Designing a nanobody against a Methylocystis STAS domain protein

An arginine sits in the middle of this site, a long, positively charged side chain on a helix that also displays leucines, an isoleucine and a valine. The target is a STAS domain-containing protein from Methylocystis, and the binder was a 112-residue nanobody. All structures and binding effects described here were computed, and none was measured.

Target sequence: MKLEIAELDHGVLEILLSGRLDVDGALEIDEDFKNAVAGKRHVVVDLSNVDYLASLGIRTLVLGAKTASNIGGKLVVLAPQRNVEKVLRESNIDTLIPIIRDVAEVDLVFGL

Starting nanobody: EVQLVESGGGLVQAGGSLRLSCVASGILVSKRDMAWYRQPPGNERDWVATIVDGFKIYADSVKGRFTVSRDNAKNTLYLQMNSLEPEDTATYYCWDENLQIWGQGTLVTVSS

In silico complex, binder last:
Amino acid sequence: MKLEIAELDHGVLEILLSGRLDVDGALEIDEDFKNAVAGKRHVVVDLSNVDYLASLGIRTLVLGAKTASNIGGKLVVLAPQRNVEKVLRESNIDTLIPIIRDVAEVDLVFGL
Amino acid sequence: EVQLVESGGGLVQAGGSLRLSCVASGILVSKRDMAWYRQPPGNERDWVATIVDGFKIYADSVKGRFTVSRDNAKNTLYLQMNSLEPEDTATYYCWDENLQIWGQGTLVTVSS
């Protein structure tokens, strides 16, 4: 599991995840993910290169979303693969974490 | 000062049930992202369950058998453990996801 950080327009944090977000993958990035989200109001987690999502990975995303929400912000996921999107929706995580398909939606979802 | 105090551990036969309690002071459990971890003898601490607002997320090894919940009036986090197996033998710890503090642990031993 690899984590990369970028900044999009309007100070939006982009976190790109690559690999499997399983037990081992979530543990590998846990501290870096927490640190990246800390203090950020607008967070996009790009899941386009994530091919598997397990329960500990769901925990990672939910905690990140709560961190952003606590300071009046929002965390969204971008372009999850079909199997990953299915897991997110079946877990009702999409009620807390909006799912967008294209980077062009970023400004609209954050009201920028 | 924040303290987490686990209790309710003990010896139980396989197939049995046990409810663990984590009484908090210095924080309101209703406002916290909380978790249960366990440390089997001679092994590392493993994640068991996390509760964030209304979301409850479980490790695959305990899904359908364990339930995390809160009692806000008693400021207590619970772990209901059903259909216990010898592999569930461990010291169980309460954890605050944001303050990153542990309780002292409570030992659960499941005999065959």
């Amino acid at each position: 599991m690899k984590l990369e950080i970028a900044e999009l327009d309007h100070g939006v944090l982009e976190i790109l995840l690559s690999g499997r977000l399983d037990v081992d993958g979530a543990l590998e990035i846990d501290e870096d993910f927490k640190n990246a989200v800390a203090g950020k109001r607008h967070v996009v987690v790009d899941l386009s290169n994530v091919d598997y999502l397990a329960s500990l990975g769901i925990r990672t995303l939910v905690l990140g979303a709560k961190t952003a929400s606590n300071i009046g912000g929002k965390l969204v996921v971008l372009a999850p693969q079909r199997n990953v999107e299915k897991v997110l929706r079946e877990s009702n995580i999409d009620t807390l974490i909006p799912i967008i398909r294209d980077v062009a939606e970023v400004d609209l979802v954050f009201g920028l | 000062e924040v303290q987490l105090v686990e209790s309710g551990g003990g010896l139980v036969q396989a197939g049995g049930s046990l409810r663990l309690s984590c009484v908090a002071s210095g924080i309101l459990v209703s406002k916290r992202d909380m978790a249960w971890y366990r440390q089997p003898p001679g092994n590392e601490r493993d994640w068991v369950a996390t509760i964030v607002d209304g979301f409850k997320i479980y490790a695959d090894s305990v899904k359908g058998r364990f339930t995390v919940s809160r009692d806000n009036a008693k400021n207590t986090l619970y772990l209901q453990m059903n259909s216990l197996e010898p592999e569930d033998t461990a010291t169980y710890y309460c954890w605050d996801e944001n303050l990153q503090i542990w309780g002292q642990g409570t030992l659960v031993t499941v005999s065959s």

Numbering runs sequentially along each chain, without an antibody scheme. The arginine is target R59, flanked along its helix by S55, L56, I58, V62, L63 and K66.

In the starting model, binder W47, T50 and I57 lay against target R59, and binder E97 formed a salt bridge with it. Binder D33 and D53 both paired with target K66, while binder D60, K63 and the backbone of Y58 hydrogen-bonded to target S55. Each candidate was built on the best design so far, which I call the baseline.

1. With F55T, I57Q and Y58S, the complex was predicted to be far less stable, and no reliable pose emerged. In this CDR2 stretch, binder F55 had rested on target I93 and L96, and binder I57 on target S55, I58, R59 and V62. Putting polar side chains against that largely greasy surface probably cost a lot, although the three edits cannot be separated. The starting design remained the baseline.

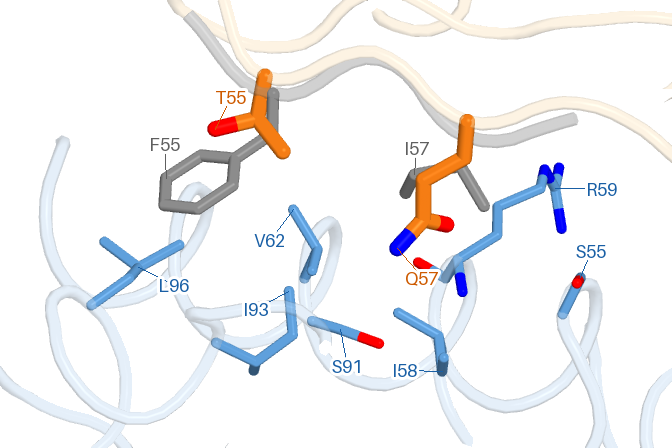
Binder I57Q and F55T overlaid on the earlier pose near target I58, R59, V62, I93 and L96, with old side chains gray, new ones orange and target residues blue. The close-ups each come from a single predicted structure, whose polar contacts are dashed; some don't hold up in repeat predictions, and the text doesn't count them.

2. L28D and Y58L yielded a binder expected to grip the target more firmly. Binder position 28, in CDR1, had no steady contact before or after. Binder position 58 kept its hydrogen bond to target S55, which uses the backbone and so needs no particular side chain. The contacts do not explain the gain, but both edits entered the baseline.

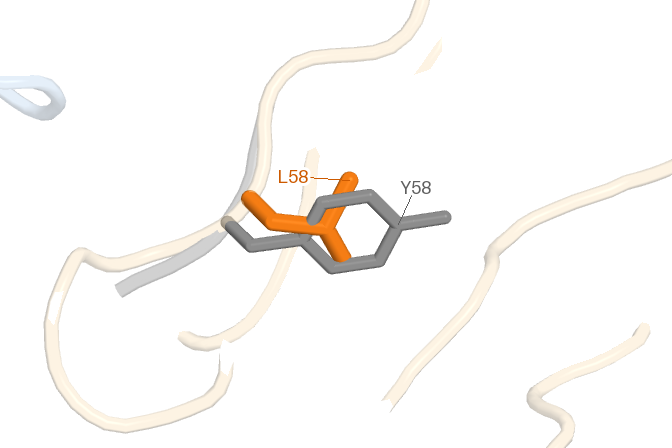
Binder Y58L, with no target residue near enough to draw.

3. Per the model, D53E and F55L probably left recognition of the target intact. The longer E53 in CDR2 kept the salt bridge to target K66, though not the packing against it. Binder L55 touched target V62 and L96 where the baseline's phenylalanine touched I93, and binder D33 lost contact with target L63. Charge and hydrophobic character were conserved, which may explain the tie. Neither edit was kept.

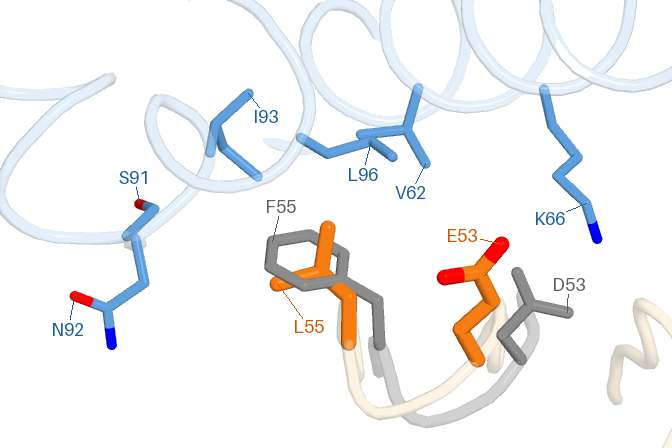
Binder F55L and D53E beside target V62, K66, I93 and L96.

4. The computed consequence of D53S, I57T and L58A was greatly weakened binding, with no dependable placement of the nanobody. Binder S53 could not offer target K66 a negative charge, and T57 had less hydrocarbon to lay across the helix around target I58 and V62. This was the second large loss involving a polar replacement for binder I57, which was suggestive but not proof. The baseline stood.

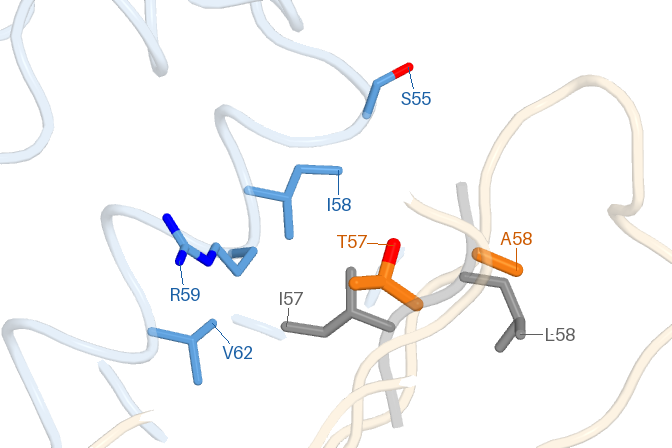
Binder I57T and L58A near target S55, I58, R59 and V62.

5. With D33N and A59S adopted, the model had the target held more weakly. Binder N33, in CDR1, still leaned on target L63, but the neutral amide lost the salt bridge to target K66. Binder position 59 only grazed target S55 either way. The lost charge pair was a plausible cause, and a new one between binder E97 and target K34 apparently did not compensate. Both edits were dropped.

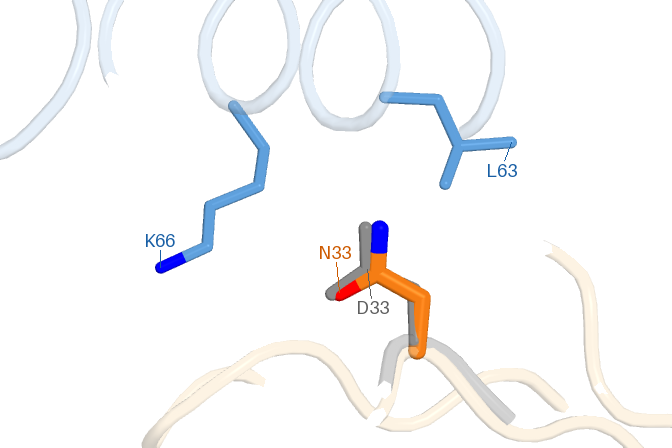
Binder D33N with target L63 and K66.

6. The D33S and D53L variant was predicted to bind far less avidly than the baseline, and its pose was uncertain. These edits removed both aspartates that had paired with target K66, including the one that also touched target L63. My inference is that leaving the lysine with no acidic partner was costly. The baseline was unchanged.

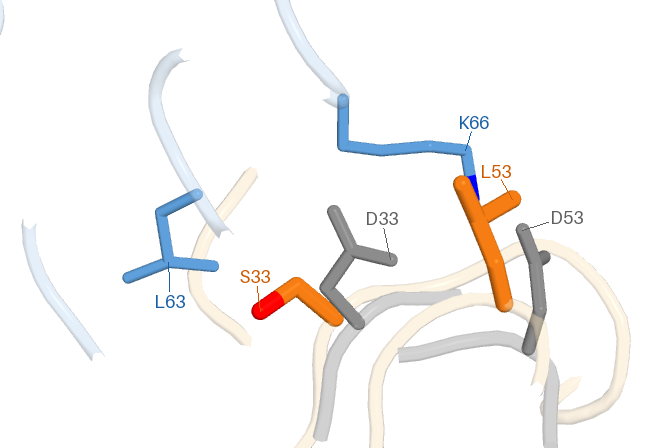
Binder D53L and D33S superimposed on the earlier pose, next to target L63 and K66.

7. Once the binder acquired V52A and L58F, the modelled complex was much less stable. Binder V52, in CDR2, had nestled against target V62 and K66, whereas alanine only brushed target V62 and L63. Binder F58 retained the backbone bond to target S55. Lost packing at position 52 is the more visible explanation, though a contribution from F58 cannot be excluded. Neither was carried forward.

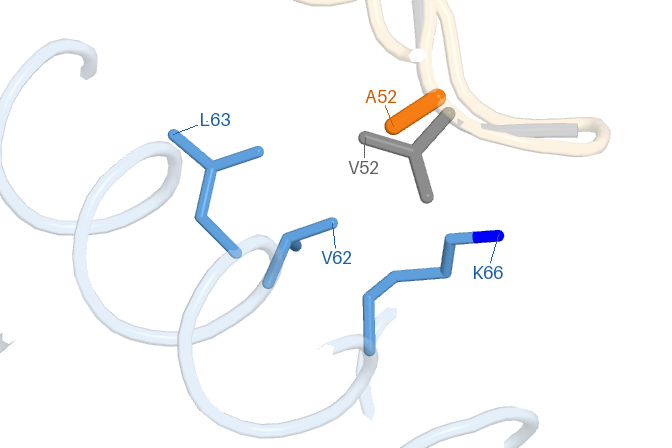
Binder V52A among target V62, L63 and K66.

8. F55Y and Q100R gave a binder computed to grip about as firmly as the baseline. Binder Y55 extended the ring's contacts from target I93 to V62, S91 and L96, and hydrogen-bonded to the S91 backbone. In CDR3, Q100 had only skimmed target K34. The arginine found a salt bridge with target E31 but also brought its positive charge close to K34, so gains and penalties may have cancelled. The baseline stayed.

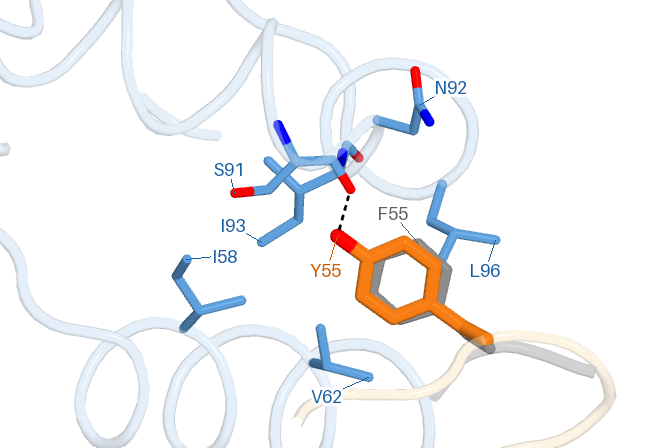
Binder F55Y with target V62, S91, I93 and L96.

9. According to the model, L58I and E97K probably impaired recognition severely, leaving no trustworthy pose. Binder E97, in CDR3, had paired with target R59 and touched target L63. A lysine there would face the arginine with a like charge, making repulsion a reasonable guess. The branched I58 might also have disturbed the binder's backbone bond to target S55. Both were discarded.

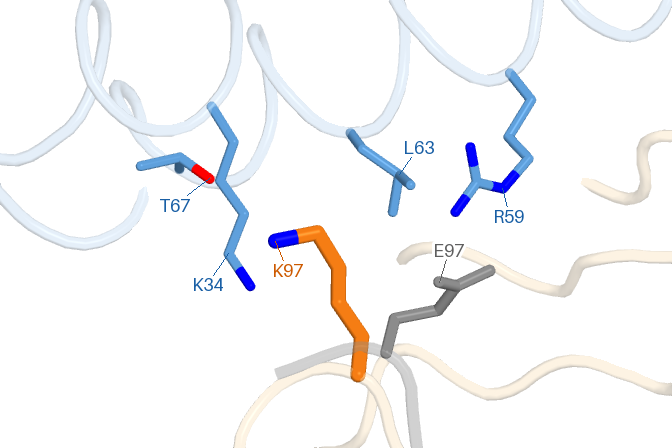
Binder E97K placed on the earlier pose, with target K34, R59, L63 and T67.

10. The predicted result of F55L and L58A was preserved binding. Binder L55 kept target I93 and added V62 and N92, and binder A58 still made the backbone bond to target S55. Elsewhere, binder D33, T50 and K63 lost their contacts with target L63, R59 and S55, respectively. Since alanine was tolerated here, it seems an unlikely sole cause of the loss in candidate 4. Neither edit was retained.

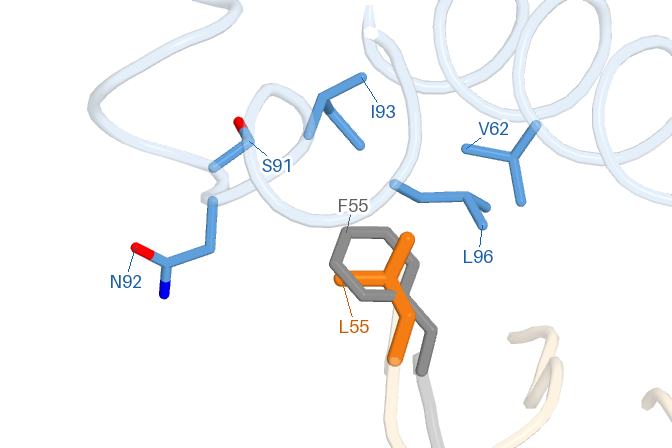
Binder F55L against target V62, N92 and I93.

11. With D28A and F55Y in place, the target was expected to be held about equally tightly. Binder position 28 again made no lasting contact, so its charge did not appear essential. Binder Y55 touched target L96 as well as I93, this time without a hydrogen bond. The tyrosine seemed to act much like the phenylalanine, and the baseline did not change.

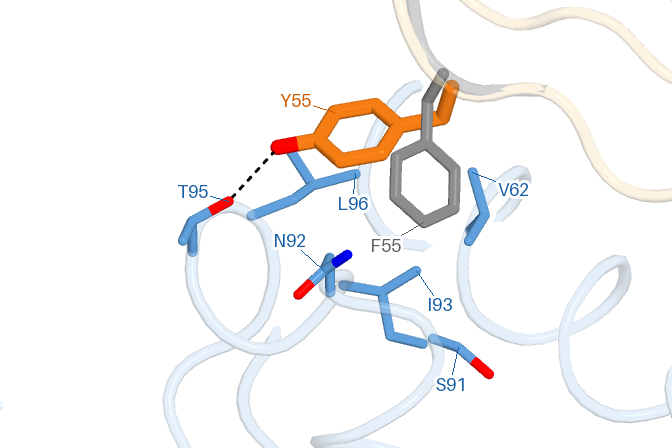
Binder F55Y near target S91, I93, T95 and L96.

12. The D53W and F55S variant was likely, by the model, to bind about as well as the baseline. Binder W53 gave up the salt bridge but spread over target V62, A65, K66, S69 and L96, while the small binder S55 scarcely reached target I93 and L96. Binder D33 shifted its packing from target L63 to K66, and V52 did the reverse. The tryptophan's broad surface may have made up for both the lost charge and the lost ring. The pair was not adopted.

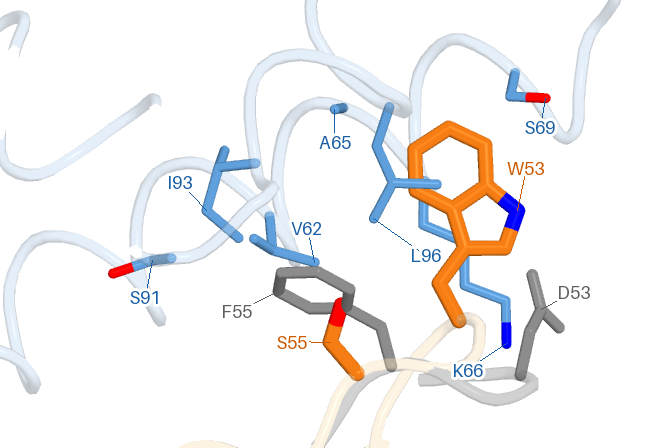
Binder D53W and F55S with target V62, A65, K66, S69, I93 and L96.

13. Given F55I, E97Y and Q100H, the complex was computed to be far less stable, with no convincing docked arrangement. Binder I55 stayed hydrophobic, and Q100 had had little contact to lose. Y97, however, removed the acid facing target R59 and put a bulky ring in its place. That made it my main suspect, though it was never tested alone. All three were dropped.

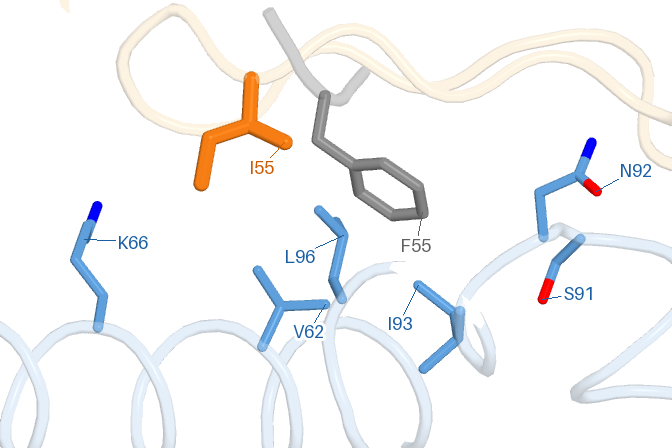
Binder F55I beside target V62, I93 and L96.

14. V52Q and F55G produced a binder predicted to grip much less firmly, and the model could not settle on a pose. Glutamine put a longer, polar group where binder V52 had fitted against target V62 and K66. Glycine removed the ring resting on target I93 and loosened the backbone. Together with candidate 7, this hinted that position 52 needed valine's size and greasiness. The baseline stood.

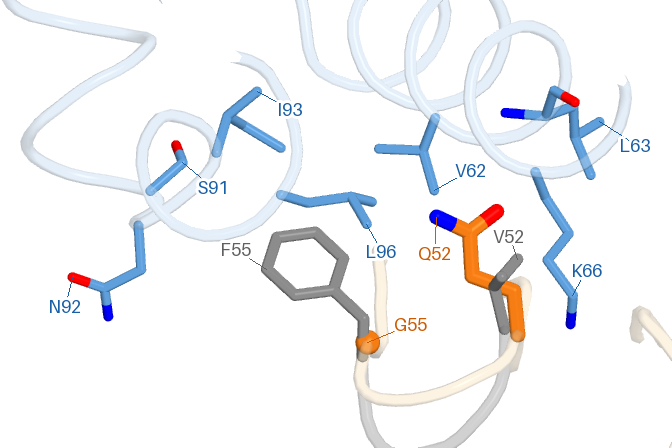
Binder V52Q and F55G mapped onto the earlier pose, near target V62, K66, I93 and L96.

15. In the model, V29L and F55Y probably enhanced recognition of the target. Binder Y55 packed against target V62, I93 and L96 and hydrogen-bonded to the backbone of target S91. Binder position 29, in CDR1, had no steady contact with either side chain. F55Y had tied twice with other partners, so L29 may have helped indirectly, perhaps by shaping its loop. Both edits joined the baseline.

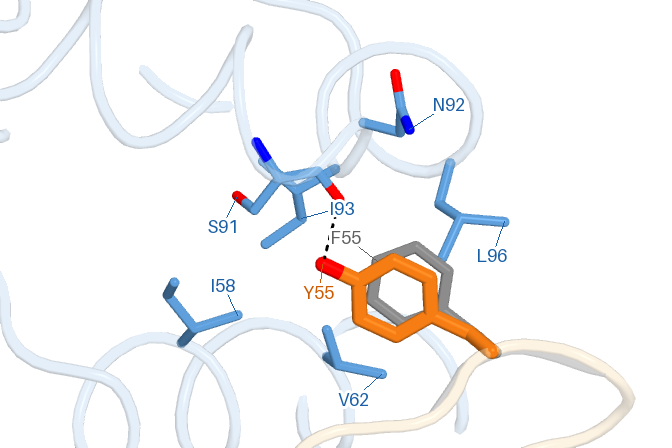
Binder F55Y surrounded by target V62, S91, I93 and L96.

16. The modelled effect of T50R, Y55L and L58V was sharply weakened binding, without a credible pose. Binder T50, in CDR2, had sat against target R59, so an arginine there would probably crowd and repel it. Leucine at binder position 55 could not make the tyrosine's hydrogen bond, but had been tolerated earlier, and L58 had made only light contact with target S55. R50 was the likeliest cause, and none was kept.

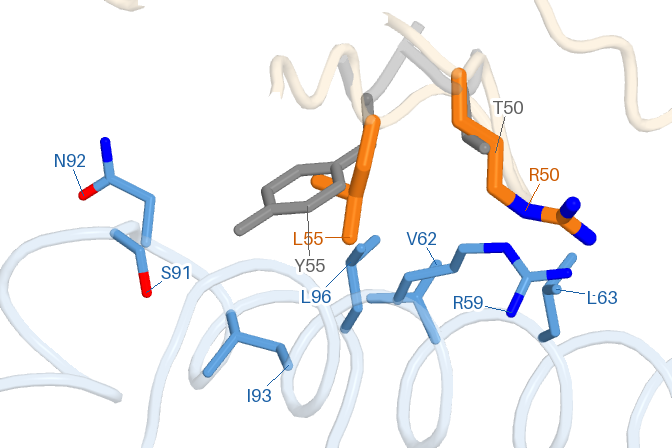
Binder Y55L and T50R overlaid on the earlier pose, with target R59, V62, S91, I93 and L96.

17. On adopting D33N and K56T, the binder was predicted to hold the target more weakly. Binder position 56, in CDR2, had no consistent contact either way. As in candidate 5, binder N33 kept target L63 and lost the salt bridge to target K66, which suggested that this charge pair was useful in these backgrounds. The baseline was retained.

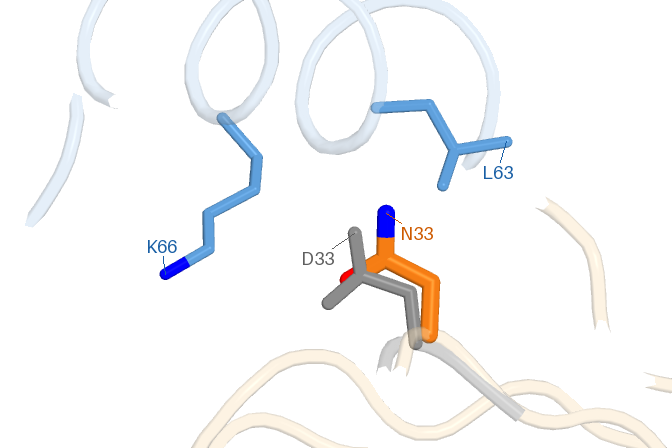
Binder D33N next to target L63 and K66.

18. The R32E, D33N and G54K variant was expected to bind more avidly than the baseline. Binder positions 32 and 54 made no steady contacts before or after, and N33 again kept target L63 without the K66 bridge. Binder D53 now packed against target K66, while binder Y55 traded its contact with target V62 and its bond to S91 for a hydrogen bond to target T95. E32 may have offset the lost negative charge in CDR1, or K54 may have reshaped CDR2, but the contacts do not settle it. All three edits were kept.

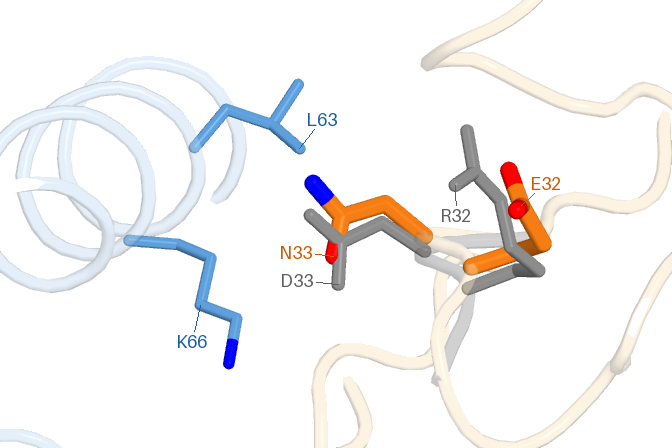
Binder D33N and R32E with target L63 and K66.

Candidate 18 was the best design overall, with a confidently modelled interface and predicted binding far better than at the start. It carried L28D, V29L, R32E, D33N, G54K, F55Y and Y58L.

Final nanobody: EVQLVESGGGLVQAGGSLRLSCVASGIDLSKENMAWYRQPPGNERDWVATIVDKYKILADSVKGRFTVSRDNAKNTLYLQMNSLEPEDTATYYCWDENLQIWGQGTLVTVSS

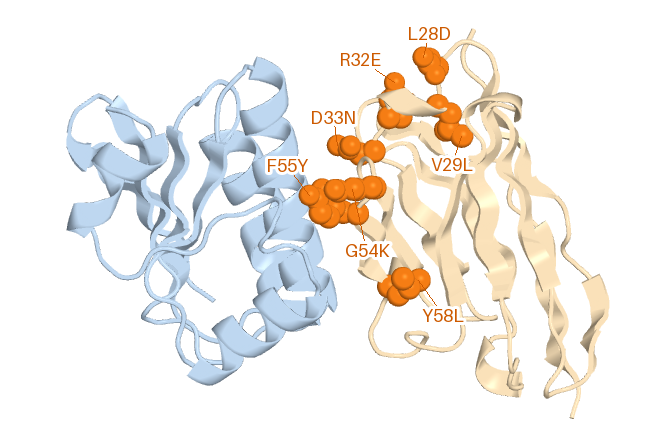
The final complex, with the target pale blue, the binder pale orange and side chains that differ from the start shown as orange spheres.

Edits always came in groups, so advice on single positions is inferred. The predictions favor keeping compact hydrophobic side chains at binder V52 and I57, over the helix face around target V62. Around target R59, they favor a small residue at binder position 50 and an acid at 97, although the final E97 only packed on target L63 and binder Y37 hydrogen-bonded to the arginine. Binder W47, D60 and K63, which contacted the S55 end of the target helix, were never varied.

Target K66 appears to want at least one acidic partner, supplied in the end by binder D53. For the target loop around T95 and L96, the predictions favor tyrosine at binder position 55, which can both pack and hydrogen-bond, though that position tolerated some variety. Binder position 58 works through its backbone and accepted leucine or alanine. The changes to avoid are positive charges facing target R59, smaller or polar residues at binder positions 52 and 57, and removing both acids beside target K66.